# Tuning a minibinder against a DUF892 protein

The target is a DUF892 domain-containing protein from Verrucomicrobiota.

Target sequence: MENSYSLARCRCFNIRAIAGAGEKIIVDLSVKALASYLNDHLAGSVAAIELLDHLIDEHKGHRFEKFLVDLRDDVHADQEVLQNLMRKLDLEESSVRKAGAWIVEKIGQAKIALSGDSVGLLQAMEALALGVTGKKLLWRALRTVEAELSQLQGIDLSRLEQRAADQFERVEKERLHLSREAFTSEEKT

Starting binder: MPVVSFMRLAITQIILLIARSSGGGETSKKLQEKVSEAFEEYAESDQSDDDWDEYLDKVPEIFS

Here is the predicted structure of the unmutated complex.
């Protein structure tokens, strides 16, 4: 049953030859762009989880801990969805390894010490907010190509988009709380 | 300047957090400036995967 596959492979219409040279080139570019786009998001999720794990370790017993654990669990669940999609697409995780390995090494060496650093924690929340916004946009972008990518069948992209929006709201709430701490005085919790 | 990927920006913000936590005052500021300069060069490039990899290769060198 290969009825739909030739359409997906030929959705680039610029030149071609037999399809050949032009369609081959355009198909390769589409796959490369999709791979790059998904790998960037996977790399971002790896970095976010390492940051969250470090912040959780720094905030044991603090009110902030529950927020961090819940967010980390949500980010990890969405990462698994992305990893499964990439496996269905037969994509390599090459750029993730480079960025993730260095960040894991530096965080593991305790190079980030944010306890008691309200501005640093505020900036950590900004990094998470950027990442979650990017994740929302990822799911939106994938919805535009559902007809061309059968591997998206069974993935509830609207729910994933709403999950990312909810995650952003939770991060933003904490970011604004930390903003008050950073710019008025450090608060004991 | 071309629009930068949110995820590449988020990764860079985490690298800047590492720079902020590295060393004292002047050293931390110098590291942040070097990361920002390297990222700016990337941001003004074509922002290809090769450009991104070049940026990521510079980061450990900045911290060495």
């Amino acid at each position: 049953m290969e009825n739909s596959y030739s359409l997906a492979r030929c959705r680039c219409f610029n030149i071609r030859a037999i399809a050949g040279a032009g369609e081959k080139i355009i198909v390769d570019l589409s796959v490369k762009a999709l791979a790059s786009y998904l790998n960037d998001h996977l790399a971002g999720s790896v970095a976010a989880i390492e940051l969250l794990d470090h912040l959780i370790d720094e905030h044991k017993g603090h009110r902030f801990e529950k927020f961090l654990v819940d967010l980390r669990d949500d980010v990890h669940a969405d990462q698994e969805v992305l990893q499964n999609l990439m496996r269905k697409l037969d994509l390599e995780e090459s750029s993730v390894r480079k960025a993730g390995a260095w960040i894991v090494e530096k965080i593991g060496q305790a190079k980030i010490a944010l306890s008691g650093d309200s501005v640093g924690l505020l900036q950590a929340m900004e990094a998470l907010a950027l990442g979650v916004t990017g994740k929302k946009l990822l799911w939106r972008a994938l919805r535009t190509v559902e007809a061309e990518l059968s591997q998206l069948q069974g993935i509830d992209l609207s729910r994933l988009e709403q999950r990312a929006a909810d995650q952003f709201e939770r991060v933003e709430k904490e970011r604004l709380h930390l903003s008050r701490e950073a710019f008025t005085s450090e608060e004991k919790t | 300047m071309p629009v930068v990927s949110f995820m590449r920006l988020a990764i860079t913000q985490i690298i800047l957090l590492i720079a902020r936590s590295s060393g004292g005052g002047e050293t931390s500021k110098k590291l942040q400036e070097k990361v920002s300069e390297a990222f700016e060069e990337y941001a003004e490039s074509d922002q290809s995967d090769d450009d991104w990899d070049e940026y990521l290769d510079k980061v450990p060198e900045i911290f060495s």

None of these binders was made or tested; all structures and binding effects are predictions.

## Helix 3 and the target's W102

Round 1 made two substitutions in the binder, K34E+P60K. K34, in helix 2, had no lasting contact with the target, while P60, in helix 3, lay against the target's W102. Predicted binding improved, and this variant became the template, the design on which later substitutions were made. E34 stayed out of contact, and K60 still met W102. Lysine may suit a helix better than proline while laying its long chain along the aromatic ring, but neither substitution was tried alone.

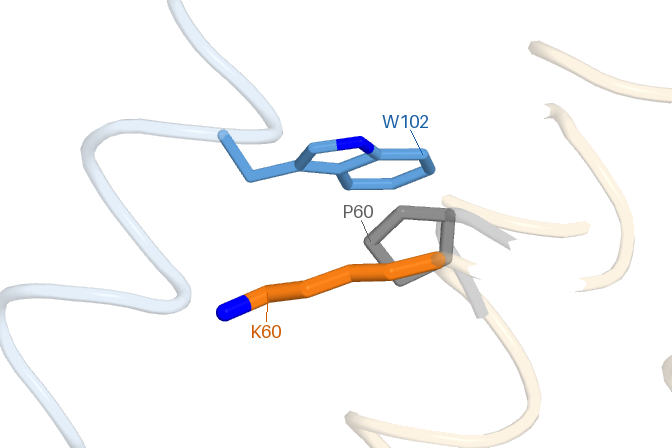
P60K beside the target's W102, with the old side chain in gray, the new one in orange and target residues in blue. These views use one predicted model apiece and draw its polar contacts as dashes; the discussion ignores those that don't recur across predictions.

Round 2 tried L9M+K60G. L9, in helix 1, only grazed the target's L130, and K60 rested on W102. By the model's reckoning, this was a much weaker binder than the template. M9 made no steady contact, and G60 hardly reached W102. The binder's I14 also lost L51, and its R20 traded contact with G120 for a hydrogen bond to Q123. Glycine plausibly left the tryptophan uncovered and loosened helix 3, though L9M may share the blame.

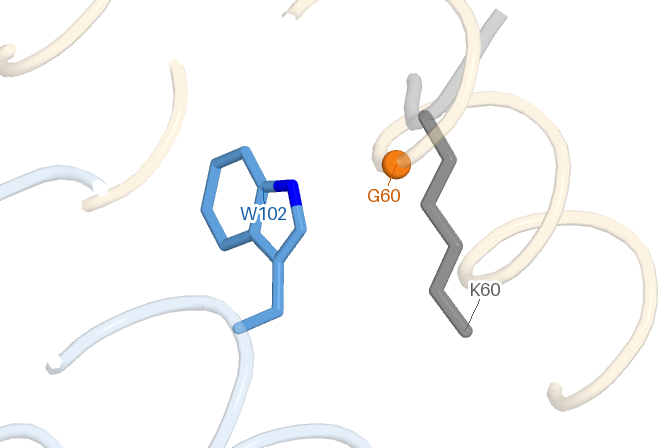
K60G and the target's W102.

## Helix 1 around position 17

Round 3 brought L17V+R20K. L17 nestled among the target's L51, Q123 and A124, while R20 formed a salt bridge with D117 and leaned on V119 and G120. I'd call the pair a heavy loser for predicted binding. The shorter V17 no longer reached L51, and K20 touched only Q123, so keeping the positive charge did not preserve the salt bridge. The binder's F6 and M7 lost contacts too, and new ones from Q13 and F63 apparently could not compensate.

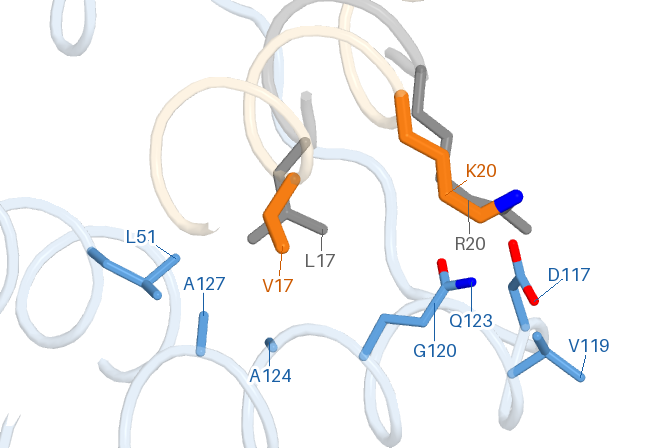
L17V+R20K among target residues including L51, D117, Q123 and A124.

Round 4 combined L9V+L17A, shrinking both the leucine that brushed L130 and the one seated against L51, Q123 and A124. Against the template, the computed result was far weaker binding. The binder could not be placed reliably, so there were no new contacts to read. An alanine at 17 would probably leave a gap where leucine had buried its nonpolar surface.

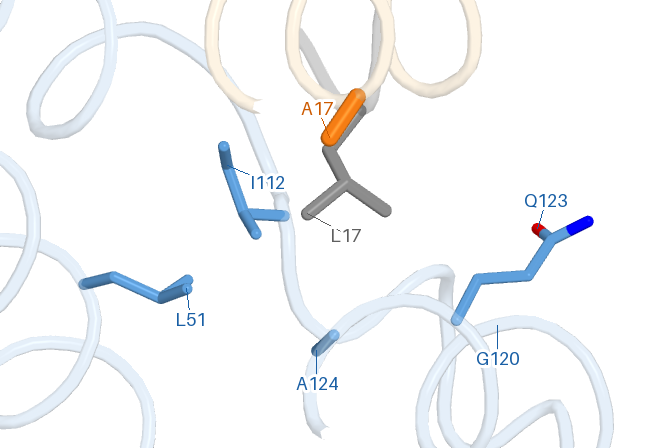
L17A near the target's L51, Q123 and A124.

Round 5 tested A10L+L17A. The small A10 sat against the target's L130, about two helical turns from L17 and its partners. Predicted recognition of the target was much poorer than with the template, and again no trustworthy arrangement emerged. Adding bulk at 10 did not make up for removing it at 17, and may have crowded a close fit.

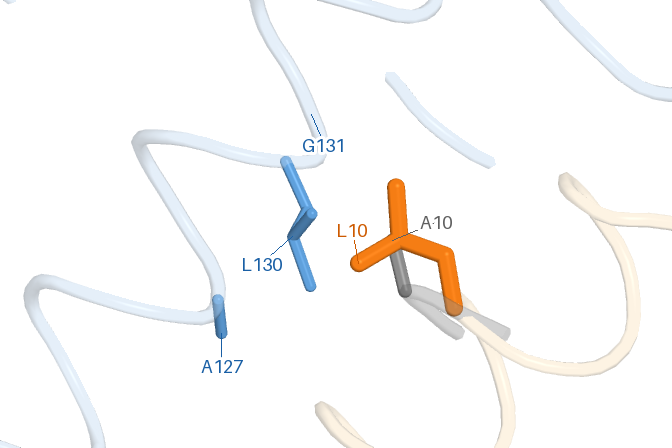
A10L near the target's A127, L130 and G131.

Round 6 introduced L17F+F63E, replacing the leucine beside L51 and a helix 3 phenylalanine that lay on the target's W102. With these in place, the binder was expected to hold the target far more loosely. Its position was too uncertain to interpret. Phenylalanine may be too bulky for the site at 17, and glutamate is a poor substitute for an aromatic partner of tryptophan; either could explain the loss.

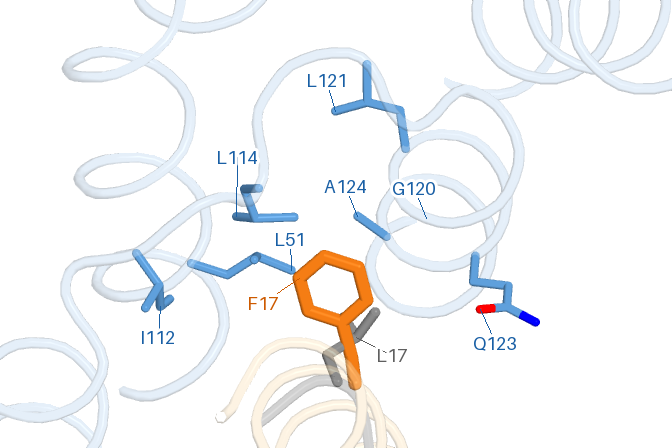
L17F with nearby target residues including L51, I112, Q123 and A124.

## Along the binding face of helix 1

Round 7 paired A10L+I18L. A10 touched L130, and in the template I18 fitted among the target's W102, K106, I107 and I112. Modelled binding worsened sharply. L10 reached A127 as well as L130, but L18 left all its former partners for H54. The binder's F6 came away from T133, G134 and L137, while R20, S21 and D53 found new contacts. Changes so widespread suggest that the helix shifted, pushed by the bulk at 10 or the different branching at 18.

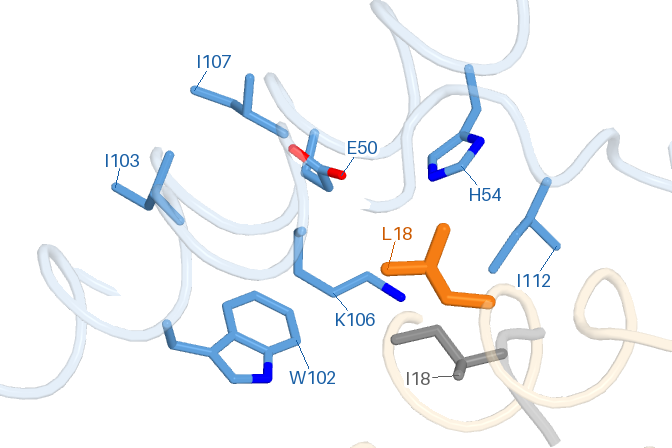
I18L with target residues including H54, W102, K106, I107 and I112.

Round 8 made M7S+Q13F. M7 stretched across the target's D40, H41, G44, G131 and G134, whereas Q13 touched only A127. The model rated this variant about as good a binder as the template, which was kept. S7 retained D40 and hydrogen-bonded to H41 but lost the glycines. F13 spread over E126, A127 and L130, and the binder's L9 settled onto L130. A loss at 7 may have been offset at 13, or both positions may simply be tolerant.

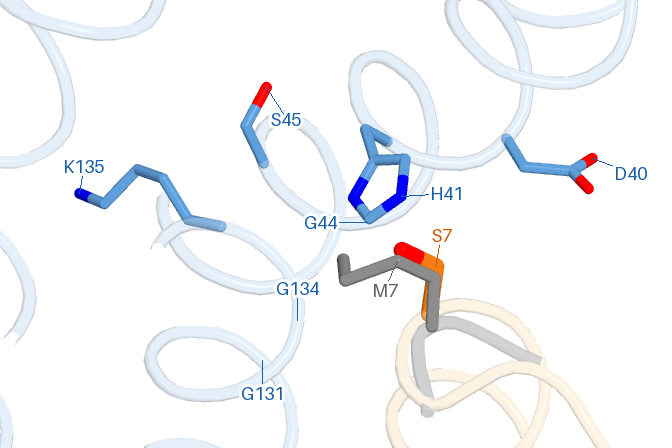
M7S with target residues including D40, H41, G44, G131 and G134.

Round 9 tried A10G+I18V, trimming a carbon each from the alanine against L130 and the isoleucine among W102, K106, I107 and I112. I'd count this one a loser for predicted binding. G10 only skimmed A127 and L130, and V18 kept just I112. Both sites probably ended up underfilled, and glycine also tends to destabilize a helix.

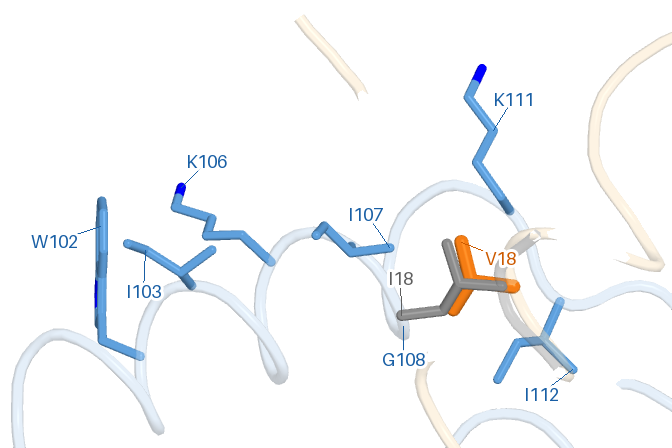
I18V near target residues including W102, K106, I107 and I112.

Round 10 combined F6L+A10G. F6, near the start of helix 1, covered the target's T133, G134 and L137, and A10 met L130. Set beside the template, the variant came out weaker in the prediction. L6 reached only T133, and G10 again made glancing contacts with A127 and L130. Two losses sharing A10G cast suspicion on the glycine, without isolating it.

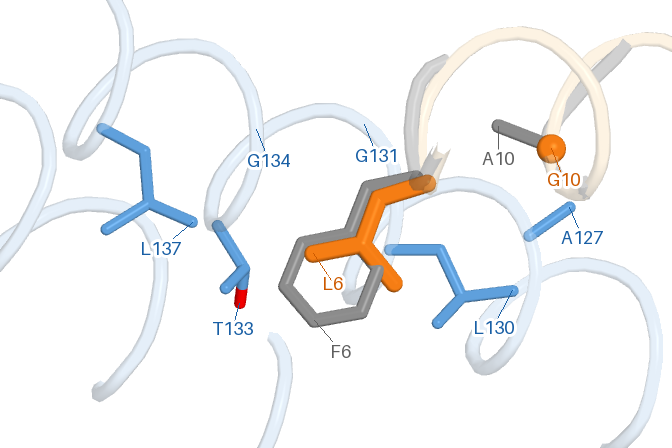
F6L+A10G with target residues including A127, L130, T133, G134 and L137.

Round 11 tested I11M+S21L. I11 lay over the target's A43 and G44, while S21 touched I112 and hydrogen-bonded to the backbone of A113. Computed recognition was roughly equal to the template's, and neither substitution was carried forward. M11 extended to I103, and L21 gave up the hydrogen bond while adding L114. The binder's R20 also slipped off G120. Extra nonpolar contact may have just balanced those losses.

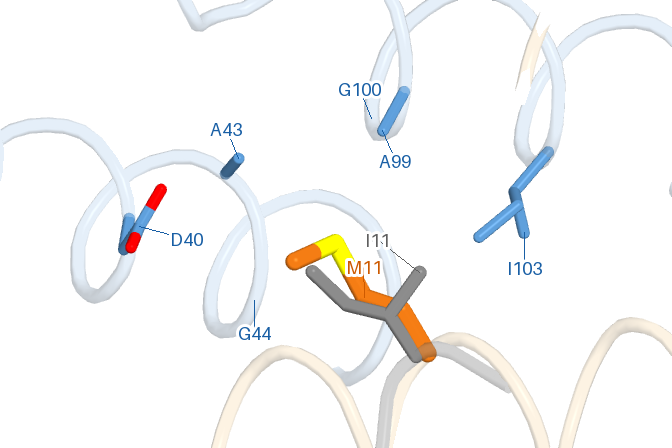
I11M near target residues including A43, G44 and I103.

## The edges and core of the interface

Round 12 brought T27D+D53E. T27, in helix 2, made no consistent target contact, and D53, in helix 3, hydrogen-bonded to the target's S95. Once these were introduced, the binder was predicted to bind more loosely. D27 remained out of contact, E53 swapped the S95 bond for a salt bridge with K98, and the binder's R20 lost V119. Exposed salt bridges often add little, but the contacts do not clearly explain this decline.

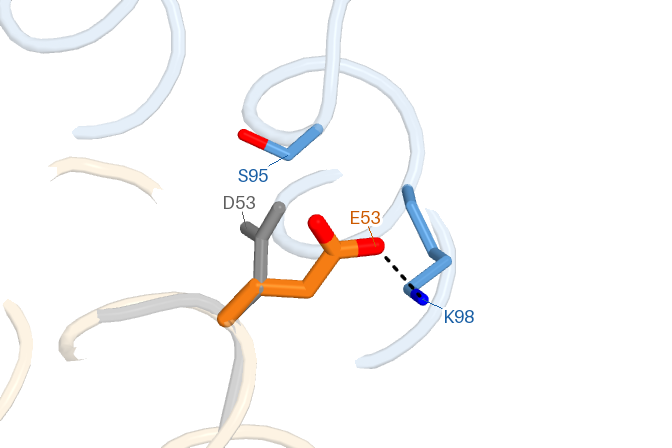
D53E with the target's S95 and K98, the old binder overlaid on the new pose.

Round 13 made F6P+Q13K. F6 lay across T133, G134 and L137, and Q13 touched A127. This time predicted binding improved, and the variant became the new template. P6 gave up the phenylalanine's contacts and just brushed L130. K13 met both A127 and L130, and the binder's L9 closed onto L130 as well. Proline is often comfortable near the start of a helix, and better coverage of L130 may have helped, though the credit cannot be divided. Evidently F6 was dispensable here, which adds to the suspicion of A10G in round 10.

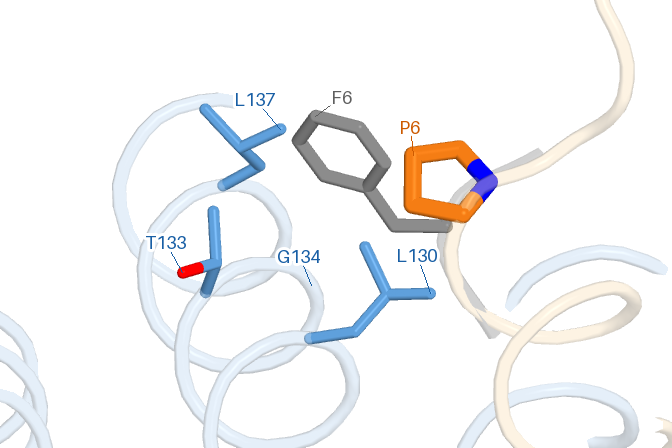
F6P with the target's L130, T133, G134 and L137.

Round 14 tried L17K+K60L. L17 still sat against L51, Q123 and A124, and K60 against W102. The model judged this a far weaker binder than the template and could not settle on a dependable placement. Burying a charge in the leucine's largely nonpolar site is the likelier problem, although K60L was never tested separately.

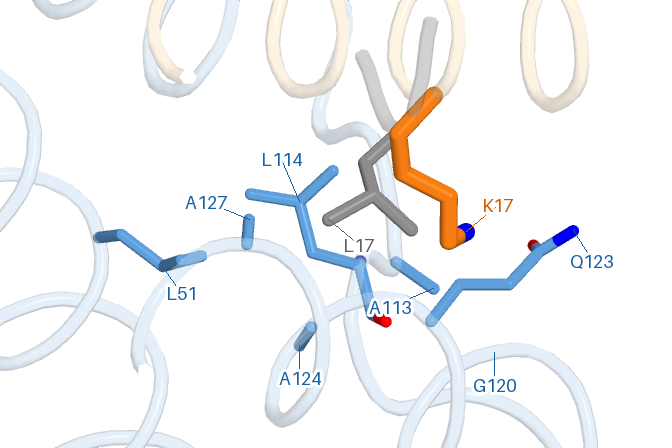
L17K near target residues including L51, Q123 and A124.

Round 15 paired K30R+L56A. K30, in helix 2, had no regular target partner, and L56, in helix 3, made only light contact with the target's I103. I'd call the pair about neutral for predicted binding, so the template stood. R30 found no partner either, A56 rested on A99, and the binder's I15 picked up I103. That small rearrangement suggests position 56 does not need a large side chain.

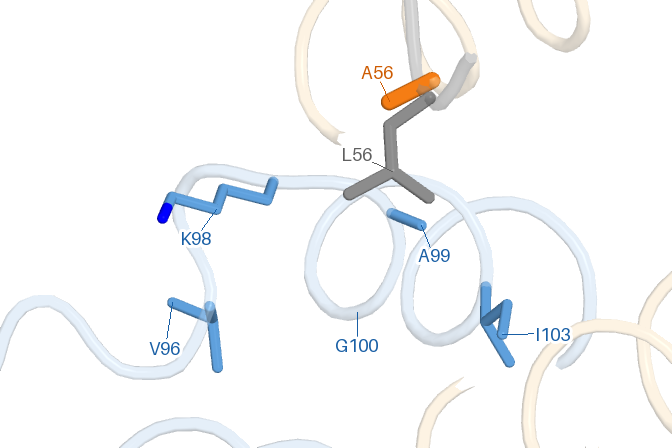
L56A near target residues including A99 and I103.

## What this target wants

The best design came from round 13 and carried F6P+Q13K+K34E+P60K. It had a confidently modelled interface and was predicted to bind far better than the starting binder.

Final binder: MPVVSPMRLAITKIILLIARSSGGGETSKKLQEEVSEAFEEYAESDQSDDDWDEYLDKVKEIFS

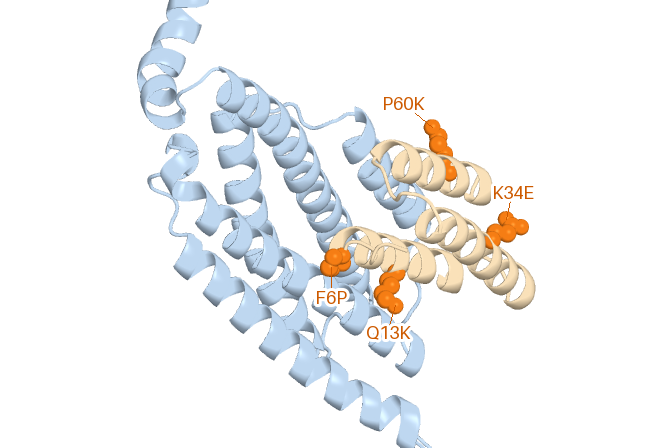
The whole final complex, with the target in pale blue, the binder in pale orange and side chains that differ from the start as orange spheres.

The predictions favor a closely fitted, mostly nonpolar face on the binder's helix 1. The clearest preference is for leucine at 17, against the target's L51, Q123 and A124. Every variant with a smaller, aromatic or charged residue there fared far worse, though each carried a second substitution. Alanine at 10 suits the space by L130, and isoleucine at 18 suits I107 and I112. I14 adds contact with A47 and L51, but was never varied.

Around that core, the favored design keeps the binder's R20 paired with the target's D117, and the untested R8 and D49 engaged with D40 and S36. Lysines at binder positions 13 and 60 lie along L130 and W102, respectively. Positions 6, 7, 11, 21 and 56 appear more forgiving.

The predictions argue against replacing the binder's L17, resizing A10, exchanging I18 for leucine or valine, swapping R20 for lysine, or putting glycine at 60. Since substitutions always came in pairs, these cautions are inferences, firmest where the same position recurred in several losses.